The target is a TsaA-like domain-containing protein from Archaeoglobaceae.

Target sequence: MILKPIGVIRSKYKSRREAPRQGRTSEEVSVIEVYEEFAEGLEGIERFEKIIVLYWMHESRRDVIRAKPPGGNERGVFSTRSPERPNPIGFSVCKLLKVEGRKIYVKWLDAIDGTPLIDIKPFIEEIDC

Starting minibinder sequence: SARYRAMTPGQLLAEADRLAQALNATPLADSGARMDIVQEQLKIAEILIENPAQRAELLRRLREHYGDPAGMDSDQKDVYDFVA

Co-folded model of the target and the binder:
């Protein structure tokens, strides 16, 4: 199985240490740029107030199956949100600000600058809450 | 931000001009400083674009500072596209 990046995330965060632990408290804007070959997939996304952004945390360790979350005990990685895991897929519910061409402007995305984009889904309140 | 939300449209447009000039004066290699400026520009733009007349005026001013969209650098274009 091979994932194909569909775009790139631009943000002010140069490293994971600079990214906020709670993206929803940040006023910072990230720019998601979708590659030209996937641009038609963005049609209709602007109707949603929030979107789910899936991204590849390409700097994370992948040989980890247990994690110790802040303030907690060590446990299996899938019961945590640790970025260090076999498949370091980032998951953020983001506030959608604007769609312009291949660019999507969002808040609450805590990805570092240059992060590969995996996928975008609408956030559907009845399903995702 | 609370600071920008307390400003009048005229004050916001003046600050937008100052930030656009600051971006133009910041070397491309200083990507951290450029992104900090872009963040402030986007915060101001978010407030102004809700009003069509304010959006149009901001867009006109960005054209004056950055020139034709085809010639904009990526930071300028990110701000311009947000307003467009």
């Amino acid at each position: 199985m091979i994932l194909k990046p569909i775009g790139v995330i631009r943000s002010k965060y140069k490293s994971r240490r600079e990214a906020p632990r709670q993206g929803r408290t940040s006023e910072e804007v990230s720019v998601i740029e979708v590659y030209e070959e996937f641009a038609e997939g963005l049609e209709g996304i602007e109707r949603f107030e929030k979107i789910i952004v899936l991204y590849w945390m390409h700097e994370s360790r992948r040989d980890v199956i247990r994690a110790k979350p802040p303030g907690g005990n060590e446990r299996g990685v899938f019961s945590t949100r640790s970025p260090e895991r076999p498949n370091p897929i980032g998951f953020s519910v983001c506030k959608l600000l604007k769609v312009e061409g291949r660019k999507i402007y969002v808040k609450w995305l805590d990805a570092i600058d240059g992060t590969p984009l995996i996928d975008i889904k609408p956030f559907i309140e009845e399903i995702d809450c | 931000s609370a600071r920008y939300r307390a400003m009048t449209p005229g004050q916001l447009l003046a600050e937008a001009d100052r930030l656009a000039q600051a971006l133009n004066a910041t070397p491309l290699a200083d990507s951290g400083a450029r992104m900090d400026i872009v963040q402030e520009q986007l915060k101001i733009a978010e407030i102004l674009i809700e009003n069509p007349a304010q959006r149009a005026e901001l867009l006109r001013r960005l054209r004056e500072h950055y020139g034709d969209p085809a010639g904009m650098d990526s930071d300028q274009k990110d701000v311009y596209d947000f307003v467009a």

All structures and binding outcomes here are computed predictions, not measurements.

## Trial 1: F82W

F82W enlarges an aromatic residue in the binder's helix 5. F82 rests against target L97, K98 and Y105 and forms backbone hydrogen bonds with K98 and Y105.

The edit is predicted to weaken binding greatly. The variant has no reliable modelled pose, so its contacts are unknown. Tryptophan may be too bulky for a place where the binder's backbone also lies close to the target.

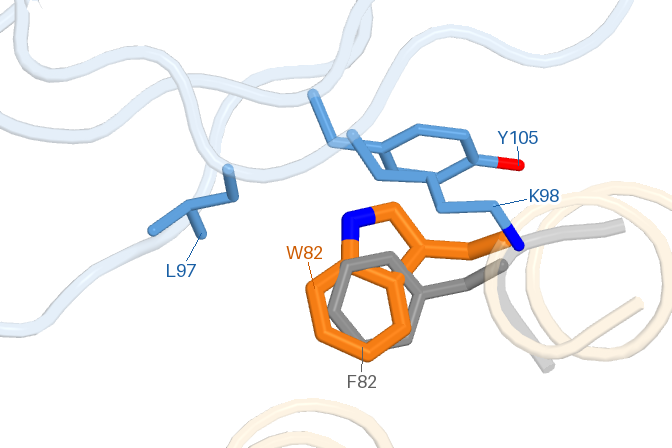
F82W laid onto the earlier design's pose, with the old side chain gray, the new one orange and target L97, K98 and Y105 blue. Here and below, any dashes link polar atoms that lie close in one sampled model; the text follows the consensus of the predictions, so the two can differ.

## Trial 2: D78V

D78V removes a negative charge from helix 5. Binder D78 forms salt bridges with target R10 and K103, touches V31 and makes a backbone hydrogen bond to Y105.

The variant shows a predicted loss of affinity. V78 keeps the hydrogen bond and leans on target K103, but the salt bridges and the V31 contact disappear. Nonpolar contact seems a poor substitute for charge pairing at this basic patch.

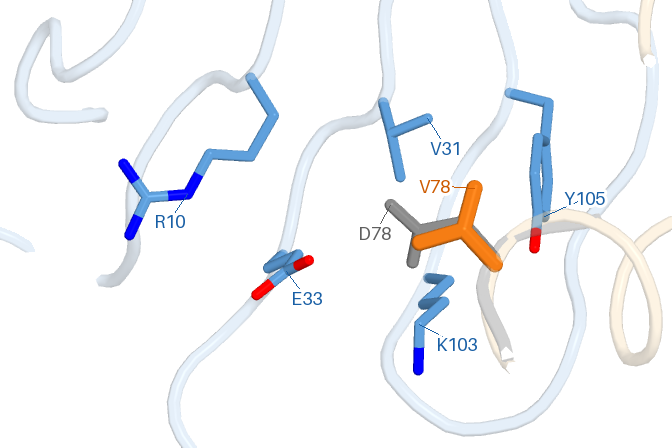
D78V with target R10, V31, E33, K103 and Y105.

## Trial 3: K77D

K77D reverses a charge in helix 5, where binder K77 only grazes target K103 and Y105.

In the prediction, this renders the binder far less sticky toward the target. No dependable pose emerges, and the faint original contacts do not explain the loss. One possibility is that another acid near binder D78 and D81 destabilizes the helix.

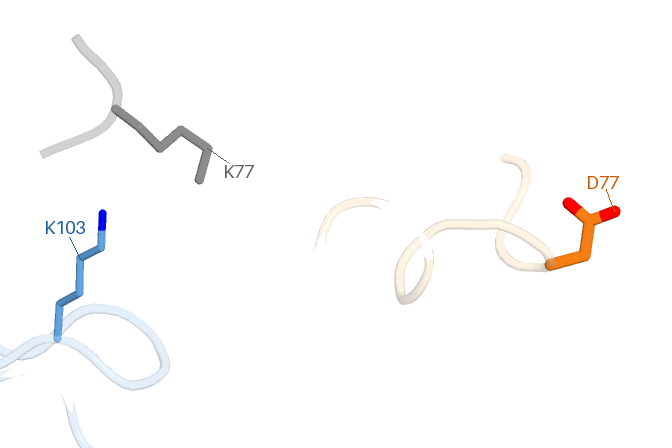
K77D laid onto the earlier design's pose, beside target K103.

## Trial 4: K43F

K43F puts an aromatic ring in the binder's helix 3, replacing a lysine that forms a salt bridge with target E28.

The edit is expected to leave the binder holding the target less tightly. F43 lies against target E27 and E28. The ring cannot balance their negative charge, which probably makes it a poorer partner than lysine for this acidic spot.

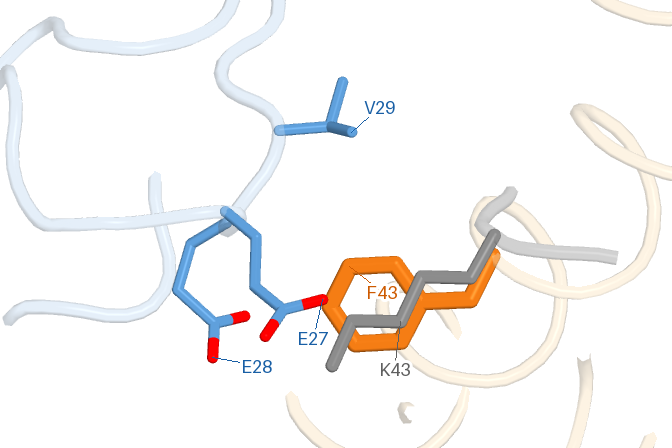
K43F with target E27, E28 and V29.

## Trial 5: D81V

D81V swaps an acid in helix 5 for a branched nonpolar residue. Binder D81 makes a salt bridge with target K103, contacts E100 and has a backbone hydrogen bond to K98.

With D81V, the modelled association deteriorates sharply, and the binder can no longer be placed with confidence. Losing the charge pair is a likely cause, perhaps compounded by valine's low tendency to form helices.

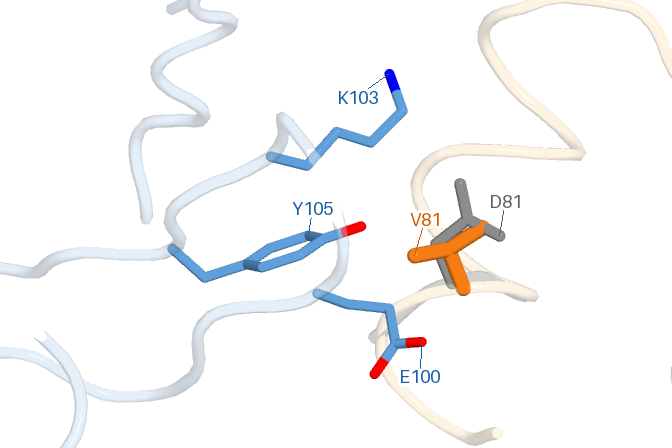
D81V with target E100, K103 and Y105.

## Trial 6: S1E

S1E changes the binder's first residue, which sits in a loop and makes a backbone hydrogen bond to target E27.

Under S1E, predicted binding is worse. E1 keeps no lasting contact with the target. Repulsion from target E27 may push the chain end away, so even a backbone contact can depend on the side chain.

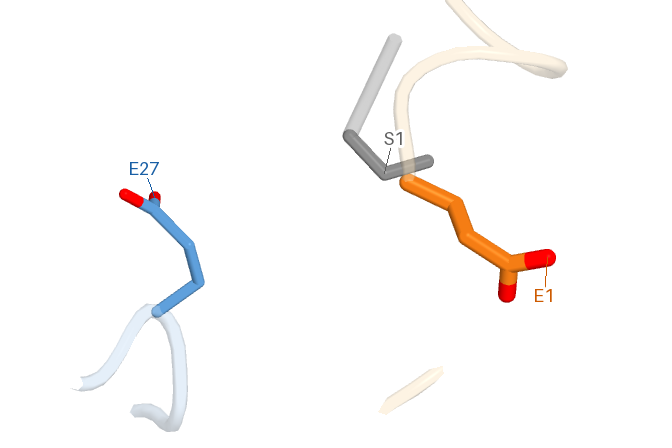
S1E beside target E27.

## Trial 7: F82R

F82R places a long, charged side chain where the binder's phenyl ring meets target L97, K98 and Y105.

The edit severely weakens computed binding and leaves no trustworthy pose. Arginine probably suits this largely nonpolar contact poorly, and target K98 may repel it. Together with F82W, this suggests that both size and nonpolar character matter here.

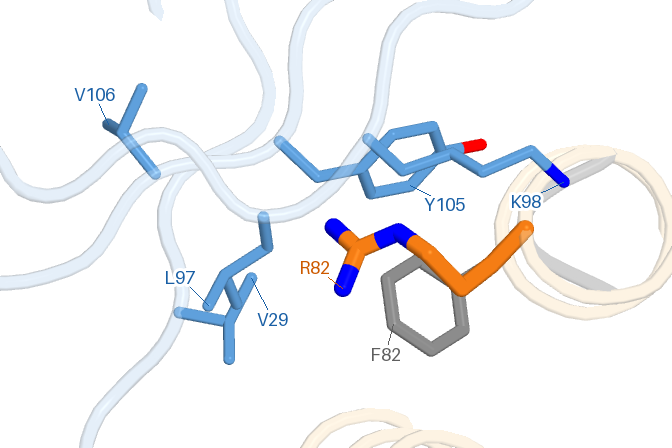
F82R laid onto the earlier design's pose, with target V29, L97, K98, Y105 and V106.

## Trial 8: D78E

D78E keeps the charge of the binder residue that pairs with target R10 and K103, but lengthens it by one methylene group.

The result is a large predicted loss of affinity, with the binder's placement left uncertain. Since D78V costs less, charge alone cannot account for this position. It seems to need a compact side chain, with aspartate also supplying the charge at a suitable distance.

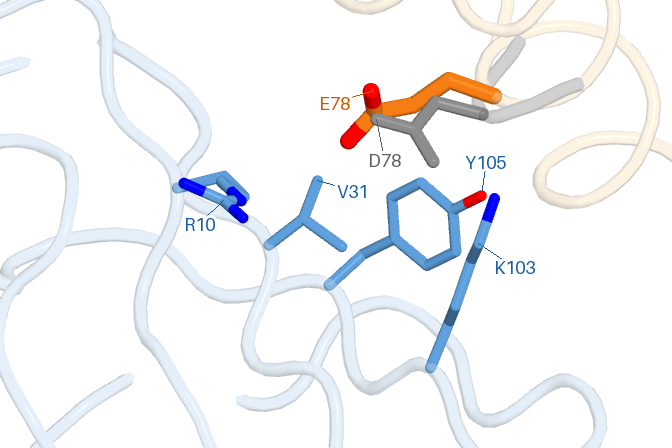
D78E with target R10, V31, K103 and Y105.

## Trial 9: D81L

D81L substitutes leucine for the binder aspartate that pairs with target K103 and also contacts K98 and E100.

This renders the modelled binder less sticky toward the target. L81 retains the backbone hydrogen bond to target K98 and rests against E100 and K103, but the salt bridge is gone. So is the one between binder D36 and target K12, elsewhere in the interface. Leucine suits a helix better than valine, which may explain the smaller penalty, yet neither supplies the charge.

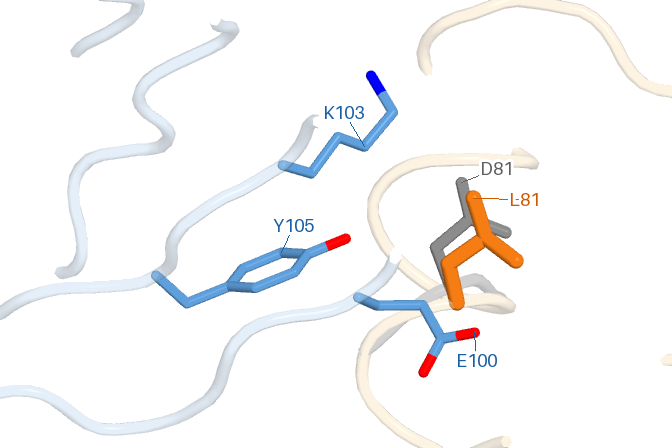
D81L with target E100, K103 and Y105.

## Trial 10: E46Y

E46Y replaces an acid in helix 3 with tyrosine. Binder E46 touches target L97 and forms a salt bridge with K107.

The prediction is that the binder now holds the target much less tightly. Y46 still touches target L97 but loses the pairing with K107. That salt bridge is probably this position's main contribution, although the ring's bulk could also hurt.

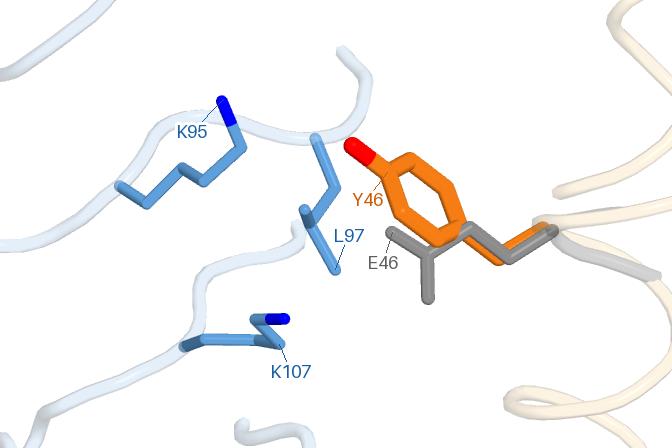
E46Y with target K95, L97 and K107.

## Trial 11: K77R

K77R exchanges one positive side chain for another at the binder position that brushes target K103 and Y105.

With K77R, the predicted association seems to hold about level, and the edit is not kept. R77 makes the same marginal contacts. Set beside K77D, this suggests that charge matters more here than exact shape, perhaps through interactions within the binder.

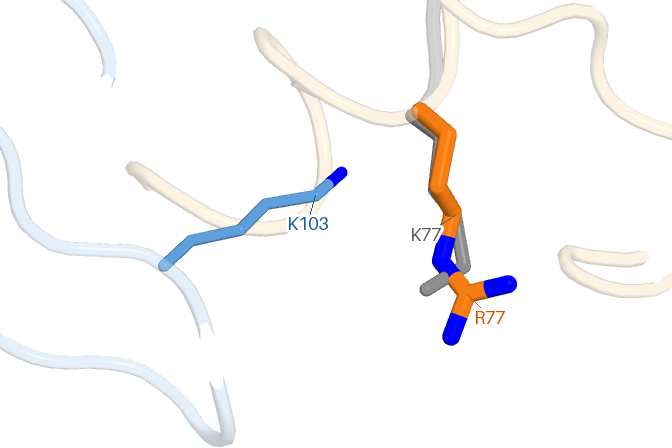
K77R beside target K103.

## Trial 12: L42F

L42F enlarges a nonpolar residue in helix 3, where binder L42 sits against target V29 and Y105.

Under L42F, predicted binding is better, and the variant replaces the starting sequence as the best design so far. F42 meets the same target residues, and its broad ring probably covers their nonpolar surface more fully. The gain comes even though binder Q39 stops packing against target V29 and binder K43 loses its salt bridge with target E28. An improvement need not preserve every contact.

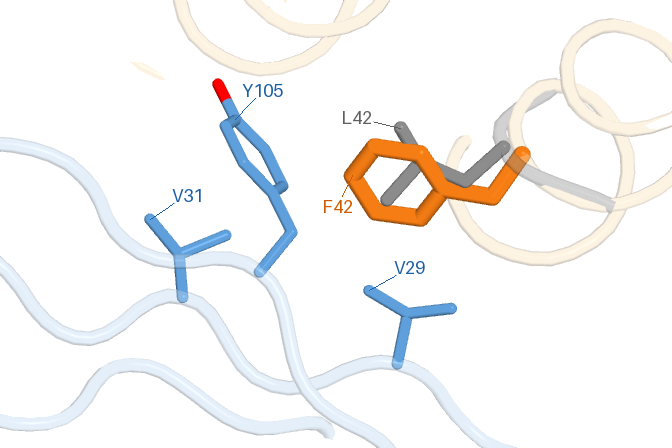
L42F with target V29, V31 and Y105.

## Trial 13: Y80W

Y80W, made on the design carrying L42F, enlarges a helix 5 residue that has no stable contact with the target.

The edit has essentially no effect on predicted binding and is dropped. W80 does not engage the target either. Extra aromatic surface presumably offers little without a partner to rest against.

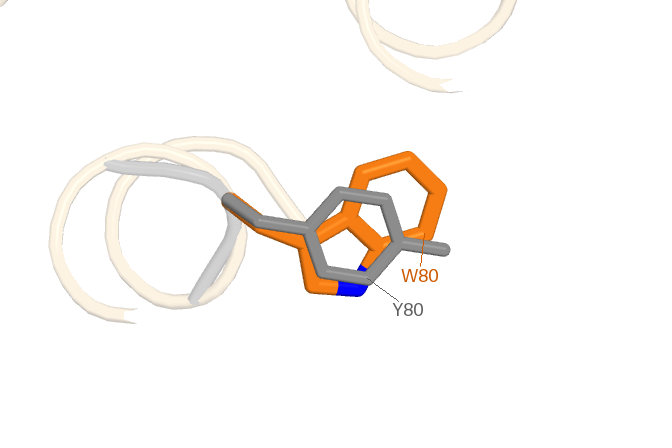
Y80W, with no target residue near enough to be drawn.

## Trial 14: S74Q

S74Q lengthens a polar side chain in helix 5. Binder S74 makes no persistent contact with the target.

The variant shows a predicted gain in affinity and becomes the best design so far, carrying L42F+S74Q. Q74 lies against target R10, the arginine that also pairs with binder D78. Glutamine likely spans a gap that serine cannot, extending the interface with a side chain suited to polar surroundings.

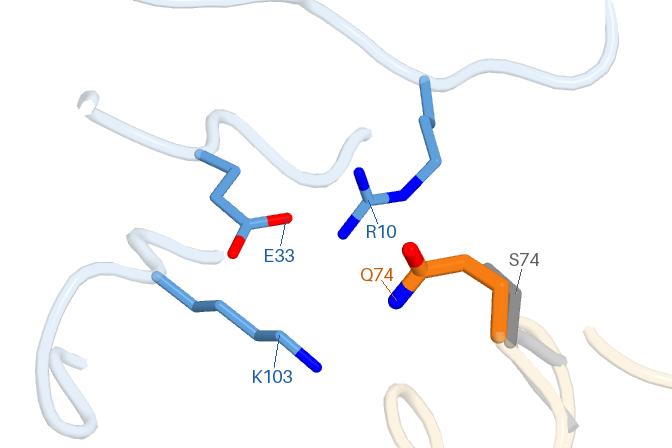
S74Q with target R10, E33 and K103.

## Trial 15: D81K

D81K reverses the charge of the binder aspartate that forms a salt bridge with target K103 and contacts K98 and E100.

The edit is computed to render the binder far less sticky than the best design so far, and it is discarded. No credible pose is found, but lysine would plausibly turn attraction to target K103 into repulsion. Valine, leucine and lysine all fall short here, which points to the value of the negative charge.

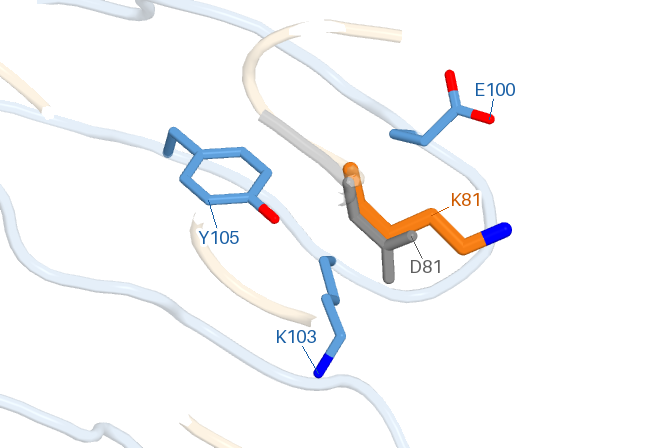
D81K with target E100, K103 and Y105.

## Trial 16: P9A

P9A replaces a proline in the binder's helix 2 that has no sustained contact with the target.

The binder is expected to hold the target about as tightly as before, so the best design so far stands. A9 also stays out of contact, and any change in backbone flexibility apparently matters little to the interface.

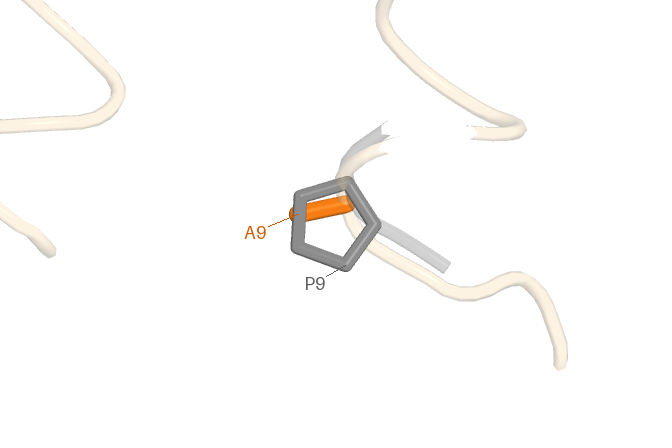
P9A, with no target residue near enough to be drawn.

## The final design and what the target favors

The best design overall carries L42F+S74Q. Its predicted binding is far better than that of the starting design, and its interface is modelled with confidence.

Final sequence: SARYRAMTPGQLLAEADRLAQALNATPLADSGARMDIVQEQFKIAEILIENPAQRAELLRRLREHYGDPAGMDQDQKDVYDFVA

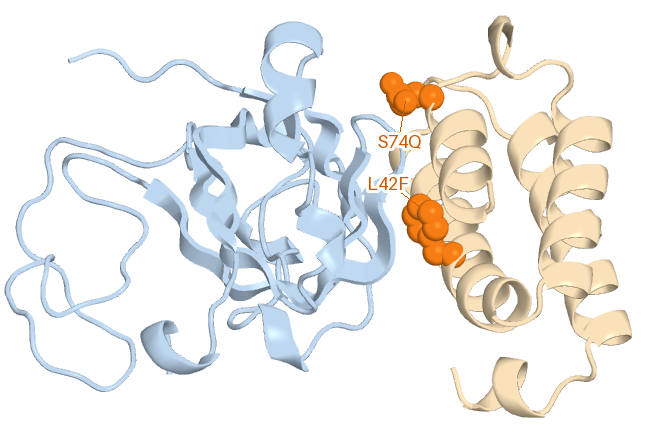
The whole final complex, with the target pale blue, the binder pale orange and the side chains changed by L42F+S74Q as orange spheres.

The predictions favor a binder that uses helices 3 and 5 to cover a nonpolar patch on the target's strands. Phenylalanine suits binder position 42, against target V29, V31 and Y105, and position 82, against target L97, K98 and Y105. Backbone hydrogen bonds from binder D78, D81, F82 and A84 to target K98 or Y105 accompany this packing.

Around the patch, the predictions favor acids facing the target's basic residues: binder E46 with target K107, a short aspartate at 78 with R10 and K103, and another at 81 with K103. Glutamine at binder position 74 adds contact with target R10. Binder M35, D36 and Q39 engage the target loops around K12 and V29, though no trial tests alternatives there. Position 77 accepts lysine or arginine, even though K77 lies near the like charge of target K103.

The changes to avoid, by these predictions, are tryptophan or arginine at binder position 82, removing the acid at 46, 78 or 81, and lengthening it at 78. Aspartate at 77, glutamate at 1 and phenylalanine at 43 are also disfavored.